A nanobody against a YdhG-like protein

The target was a YdhG-like domain-containing protein from Aurantimicrobium, possibly a single domain of a longer chain. Its sequence: MNDVVKYNEGSDPTNRPVIDFLFEEFQQALPTATFKVWHGAPVFFLEDIPVVGYQDHKHGVKVLFWSGKDFSEPGLLGIGKHRAAGITYTEVDAINVEDLRRYLRLSSEIIWDYRQLRSQN

The binder was a nanobody of 116 residues, which began as: QVQLVESGGGLVRTGGSLRLSCAASGSDFEFLSFKWYRQAPGLQREWIATISSGGKTEYASSVEGRFTGSRENEETVYLYLNNLEPEDTAVYYCEVITEDGIDSYWGQGTQVTVSS

This is the structural model for those sequences.
């Protein structure tokens, strides 16, 4: 069983519908990406660079776009000291799917090369 | 600047238990995960547990069933060491991973010694 599938199956039942939707949307938007649980959360990679991921959290599903600060998207909040930005989804019916798909397209087009900075653990 | 403080190590008899703690401070951002490692004399450092931001856990097969990780809050995790054996003698290290997975910080380690 893929470790992301195991992660999704073990997720909070309230978050599970959002997680299942995001997992499907990410795979469709990033068909050449590989994905794995990385540092305890599902992350999609293009050429070994992290581009998008999600976390099962008590207050919703936190989504991180690793180059999201460069997207010029007001719906994404900057996270950390590098280029990541994110958004939290609490209900699948409230997801703005047009925005989500635009973020995912940007994730495949605007890719900051994290490979030189990334922890080896 | 991030600071990690490990504690709870010590001397314990075979079959005993200890609780290790790891507390991170000095940052305005959340952490993605905490990881526990150990290094026994003459051996390479060994990953033993990961505790995610949501409290999910993963364990190395060498400790699964005996060691339990938990997350107190976003900045503090515990590792419960149960049914300890002399082979568990090591310096135990905590690593915290930033929310984007890019940066990590290490503690200085805490010694666990298991006697017969």
């Amino acid at each position: 069983m893929n470790d992301v599938v195991k992660y999704n199956e073990g997720s909070d039942p309230t978050n599970r519908p959002v997680i299942d939707f995001l997992f499907e949307e990410f795979q469709q938007a990033l068909p050449t990406a590989t994905f794995k649980v990385w540092h305890g959360a599902p992350v999609f990679f293009l050429e070994d660079i992290p581009v998008v991921g999600y976390q099962d959290h008590k207050h919703g599903v936190k989504v991180l776009f690793w180059s999201g600060k460069d997207f010029s998207e007001p719906g994404l909040l900057g996270i950390g000291k590098h280029r990541a930005a994110g958004i939290t989804y609490t209900e699948v019916d409230a997801i703005n799917v047009e925005d989500l798909r635009r973020y995912l397209r940007l994730s495949s087009e605007i890719i900051w090369d994290y490979r030189q900075l990334r922890s080896q653990n | 600047q991030v600071q990690l403080v490990e504690s709870g190590g010590g001397l314990v008899r075979t079959g005993g238990s200890l609780r290790l703690s790891c507390a991170a401070s000095g940052s305005d951002f959340e952490f993605l995960s905490f990881k526990w490692y150990r290094q026994a004399p003459g051996l390479q450092r060994e990953w033993i547990a990961t505790i995610s931001s949501g409290g999910k856990t993963e364990y190395a097969s060498s400790v699964e069933g005996r060691f339990t990780g938990s997350r107190e809050n976003e900045e503090t995790v515990y590792l419960y060491l149960n049914n300890l054996e002399p082979e568990d003698t090591a310096v135990y290290y905590c690593e915290v991973i930033t929310e984007d997975g890019i940066d990590s910080y290490w503690g200085q380690g805490t010694q666990v010694t298991v006697s017969s």

The site centered on the target's H39 and G40 loop and the strand residues Q55, D56 and K62. Y7 and S11 lay toward the nanobody's CDR2 loop, while W66, K81, H82 and the helical Y114 and L117 met CDR3. Numbering is sequential along each chain, not an antibody scheme. Every structure and every effect on binding here is a computed estimate, with no measurement behind it. A script chose the mutations, and each candidate was built on and compared with the best so far, the working design.

The first candidate was D103Y in CDR3, where the aspartate formed a salt bridge with the target's K81 and a hydrogen bond with its H82. It ranked far lower, and the prediction no longer settled on a reliable binding arrangement. Tyrosine is bulky and uncharged, so the likely problem was losing a compact negative partner for the lysine.

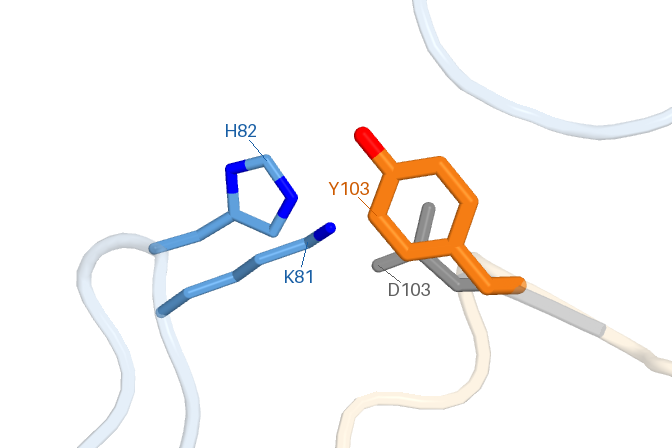
D103Y beside the target's K81 and H82, with the old side chain in gray, the new one in orange and target residues in blue. These views use one predicted model apiece and draw its polar contacts as dashes; the description keeps to bonds found in a majority of the models.

G101S/Y105H changed a CDR3 glycine that grazed the target's W38 and H39 and a tyrosine that just reached its K81. The pair ranked lower. S101 rested against W38, H105 made no lasting contact, and the binder's I102 lost the target's L117. Serine may have restricted a loop that needed glycine's flexibility, but the two effects could not be separated.

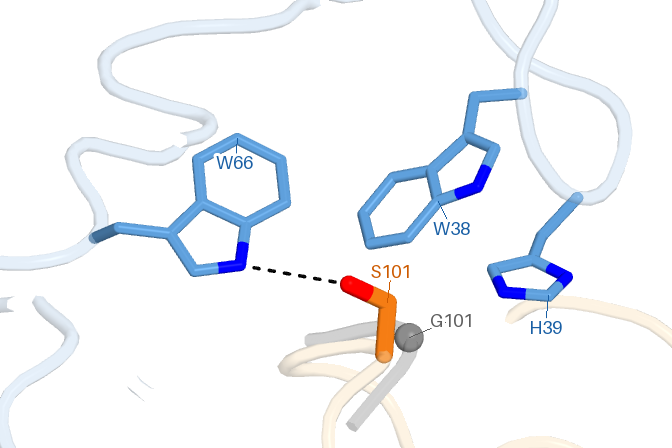
G101S with the target's W38, H39 and W66.

In CDR1, L32I replaced a leucine lying against the target's H39. The ranking was about unchanged. Isoleucine reached the target's A41 and Q55 as well as H39, and the binder's E99 gained a hydrogen bond to Q55. However, the binder's S33 and S52 lost their bonds to the backbone of H39 and G40, so gains and losses may have canceled.

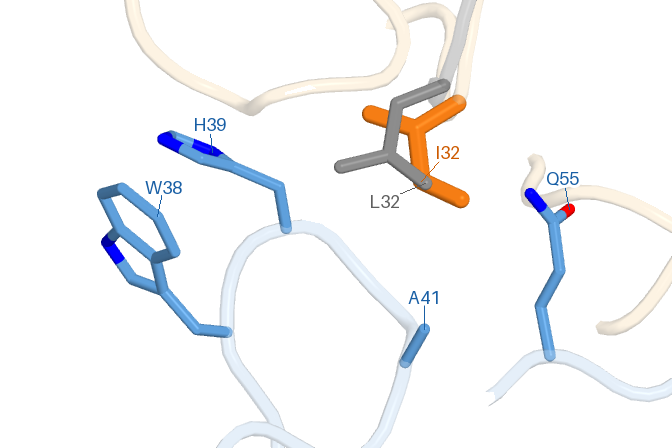
L32I with the target's W38, H39, A41 and Q55.

D100F altered a CDR3 residue whose backbone hydrogen-bonded to the target's W66. This candidate ranked lower. The phenylalanine found plenty to touch, namely the target's A41, G53, Y54, Q55, L64 and W66, but the nanobody shifted. The W66 bond disappeared, along with the binder's L32 and S33 contacts to H39 and the salt bridge from its E30 to the target's K62, as E30 moved to H57 and K58. Accommodating the ring apparently cost more than it returned.

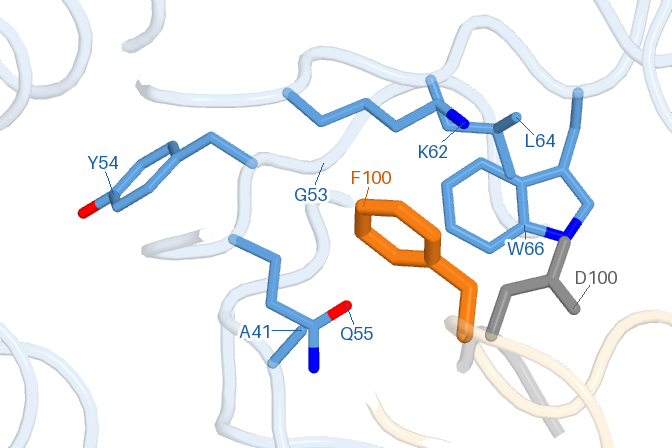
D100F with the target's A41, G53, Y54, Q55, K62, L64 and W66, the old binder laid onto the new pose.

L32G/K56R removed the leucine beside the target's H39 and exchanged a CDR2 lysine. That lysine lay against the target's Y7 and S11, bonded to the G10 backbone and formed a salt bridge with the target's D56. The candidate ranked higher and became the working design. R56 kept the salt bridge and packing and now bonded to the Y7 backbone, as suits arginine's broad, hydrogen-donating tip. G32 had no stable contact, but the binder's F31 settled against the target's H57 and K62, while the E30 salt bridge and the S52 bond to G40 were lost. Either mutation, or both, could have supplied the gain.

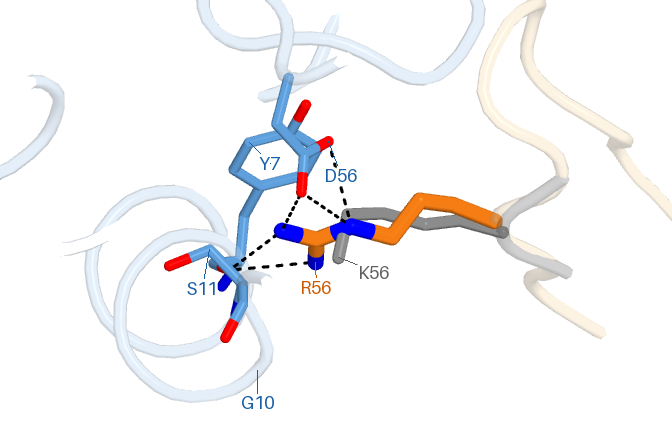
K56R with the target's Y7, G10, S11 and D56.

Next came S53N/D100Y. The CDR2 serine hydrogen-bonded to the target's Q55, and the aspartate both bonded to and leaned on its W66. Together the mutations ranked far lower. N53 still bonded to Q55, and Y100 kept the W66 bond while adding the target's L64. Elsewhere, the binder's E99 lost its salt bridge to K62, which E30 took up, and its K35 stopped packing against H39. A ring at 100 may again have disturbed the fit, though the asparagine could share the blame.

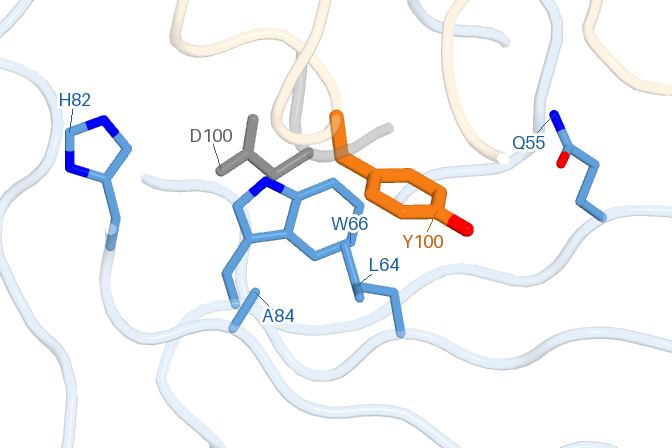
D100Y with the target's Q55, L64, W66, H82 and A84.

G54T put a side chain on a CDR2 glycine that only brushed the target's Q55, D56 and H57. The result ranked below the working design. Threonine pressed against H57, while the binder's F31 lost H57 and K62 and its D100 no longer lay against W66. The branched side chain probably crowded its neighbors out of place.

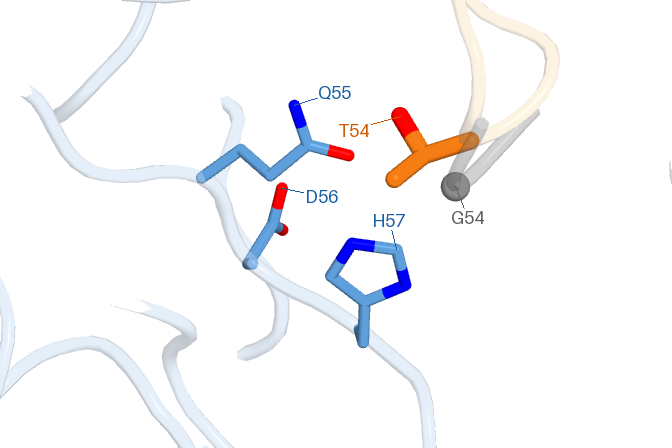
G54T with the target's Q55, D56 and H57.

S53G stripped the side chain from the serine bonded to the target's Q55. It ranked higher and was carried forward. Glycine bonded to Q55 through its backbone, with no other change in contacts. Having no side chain plausibly let the loop approach the target's strand more comfortably.

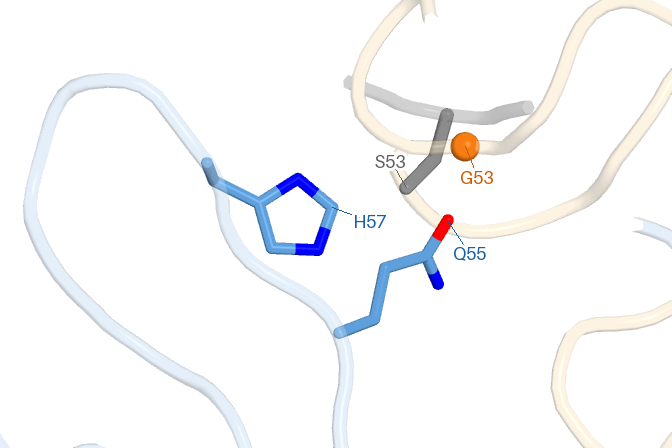
S53G with the target's Q55 and H57.

G53T/Y105F changed that glycine, with its backbone bond to Q55, along with the tyrosine at the fringe of the target's K81. The ranking fell. T53 touched the target's H57 but gave up the Q55 bond, and F105 found no consistent partner. The binder's R56 also lost a hydrogen bond to the target's S11, and K35 its packing on H39. Crowding at 53 would fit, although Y105F was never tested alone.

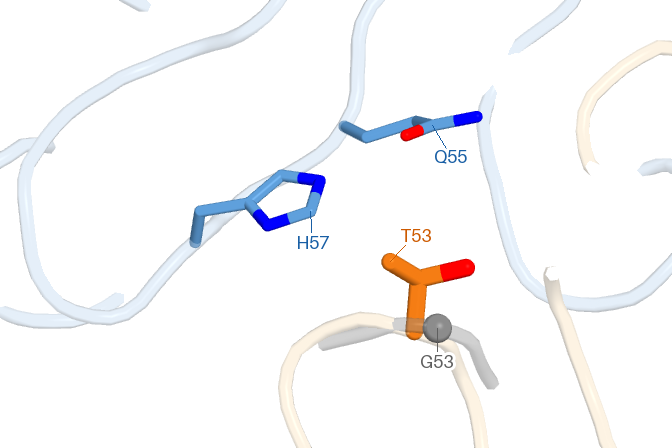
G53T with the target's Q55 and H57.

I97L/I102P replaced two CDR3 isoleucines, the first against the target's H39 and the second against its H82, Y114 and L117. This combination ranked far lower. The nanobody moved, and although L97 still touched H39, the binder's K35 lost its hold on that histidine. P102 reached the target's L117 and R118 but neither H82 nor Y114. Proline is short and constrains the backbone, making it a plausible cause, but leucine's different shape may also have mattered.

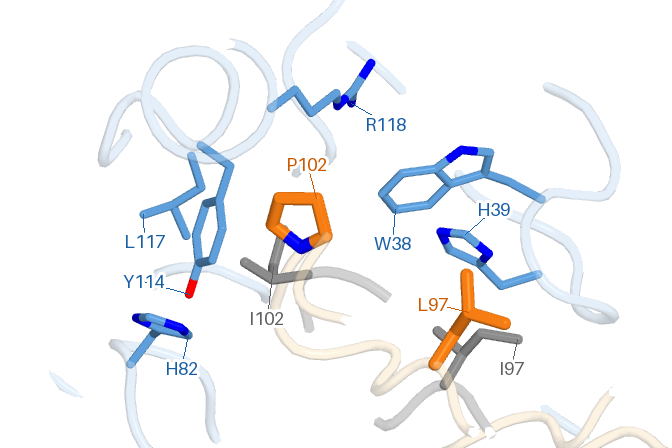
I102P and I97L with the target's W38, H39, H82, Y114, L117 and R118.

I97V shortened the isoleucine beside the target's H39 by one carbon. It ranked about level and was not kept. Valine made the same contact, suggesting that the extra carbon contributed little.

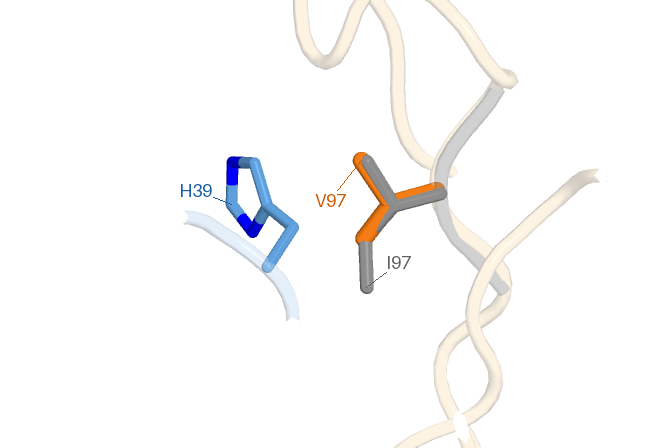
I97V with the target's H39.

E58Y/I97V paired that same shortening beside H39 with a change to a CDR2 glutamate that had no regular contact with the target. The candidate ranked higher, and both mutations entered the working design. Y58 lay against the target's V37 and G40 and hydrogen-bonded to the G40 backbone. V97 stayed on H39, and the binder's D103 added packing against H82. Since I97V alone had been neutral, the tyrosine probably deserved the credit, its flat ring covering a surface the glutamate had left unused.

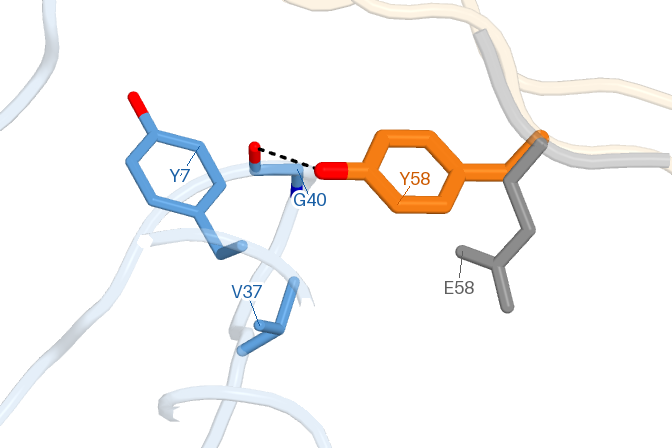
E58Y with the target's Y7, V37 and G40.

D100T returned to the aspartate that packed against the target's W66 and bonded to it through the backbone. The ranking held roughly steady, so aspartate stayed. Threonine preserved both interactions and added the target's H82 and Y114. The binder's G53 and G54 lost backbone bonds to Q55, while F31 gained one and E30 regained its K62 salt bridge. Position 100 seemed to need modest size more than negative charge.

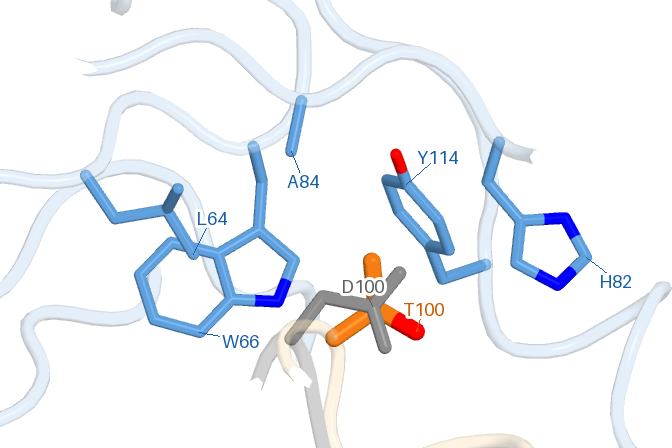
D100T with the target's L64, W66, H82, A84 and Y114.

Y58W enlarged the ring that covered the target's V37 and G40 and bonded to the G40 backbone. It ranked neither clearly higher nor lower, and tyrosine remained. Tryptophan kept the packing and extended to the target's Y7, but lacked the hydrogen bond. Its added surface may have made up for that loss.

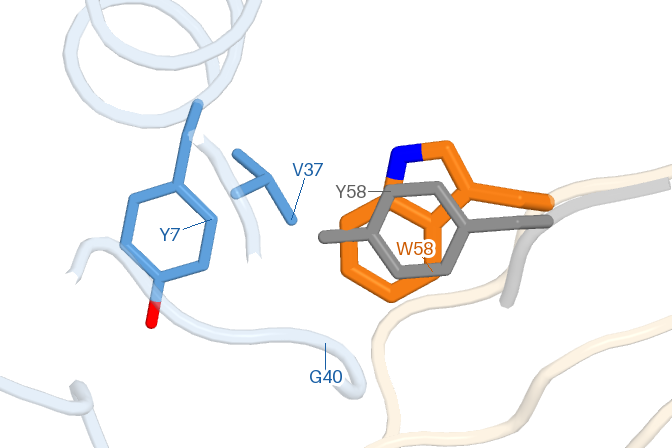
Y58W with the target's Y7, V37 and G40.

R56P replaced the arginine that lay along the target's Y7, bonded to the Y7 backbone and S11, and paired with the target's D56. This one ranked lower. Proline retained only the Y7 packing, and the binder's Y58 lost its bond to G40. With no charge or hydrogen-bond donor, proline was presumably a poor match for this polar patch.

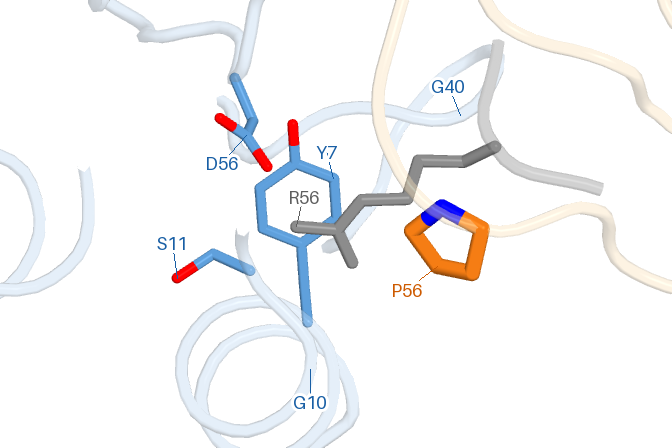
R56P with the target's Y7, G10, S11, G40 and D56.

S33N/G53Q changed a CDR1 serine that touched the target's H39 and bonded to its backbone, plus the glycine bonded to its Q55. The design ranked far lower. N33 kept the hydrogen bond but not the packing, and Q53 left Q55 for the target's H57. Packing also vanished between the binder's F31, K35 and Y58 and the target's H57, H39 and V37, respectively. Larger side chains probably held the loops away, though neither mutation was isolated.

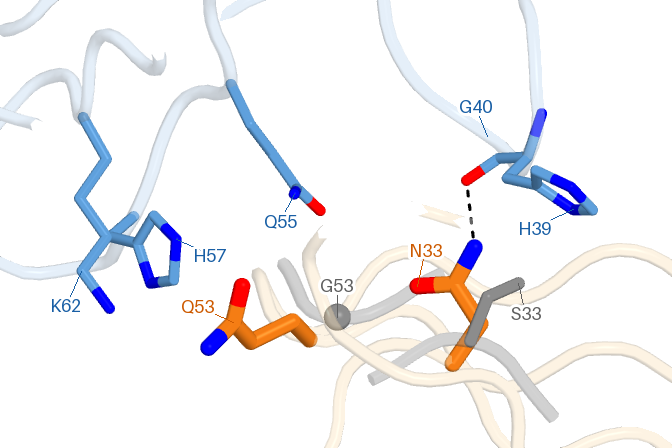
G53Q and S33N with the target's H39, G40, Q55, H57 and K62.

The best design overall was the one reached with E58Y/I97V, carrying L32G/S53G/K56R/E58Y/I97V in total. It ranked far higher than the start, and its interface was predicted with confidence. Its sequence: QVQLVESGGGLVRTGGSLRLSCAASGSDFEFGSFKWYRQAPGLQREWIATISGGGRTYYASSVEGRFTGSRENEETVYLYLNNLEPEDTAVYYCEVVTEDGIDSYWGQGTQVTVSS

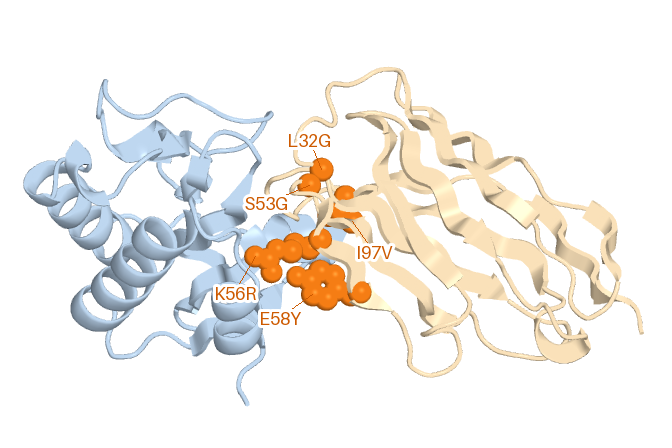
The final complex, with the target in pale blue, the binder in pale orange and side chains that differ from the start as orange spheres.

The predictions favored a binder that surrounded the target's H39 with S33, K35 and valine or isoleucine at 97, and laid F31 against the target's H57 and K62. In CDR2 they favored glycines at 53 and 54 beside the target's Q55, a long positive side chain at 56 for the target's D56 and Y7, and tyrosine or tryptophan at 58 over its V37 and G40. In CDR3, the modeled interface relied on E99 and D103 facing the target's K62 and K81, a small polar residue at 100 beside its W66, and hydrophobic I102 against its H82, Y114 and L117.

They disfavored rings at binder positions 100 and 103, threonine at 54 and proline at 56. Proline at 102 and side chains larger than serine at 53 also looked best avoided, though these were only tried alongside other mutations. Added bulk was predicted to help at the unused surface by position 58, but tended to hurt where it displaced contacts already in place.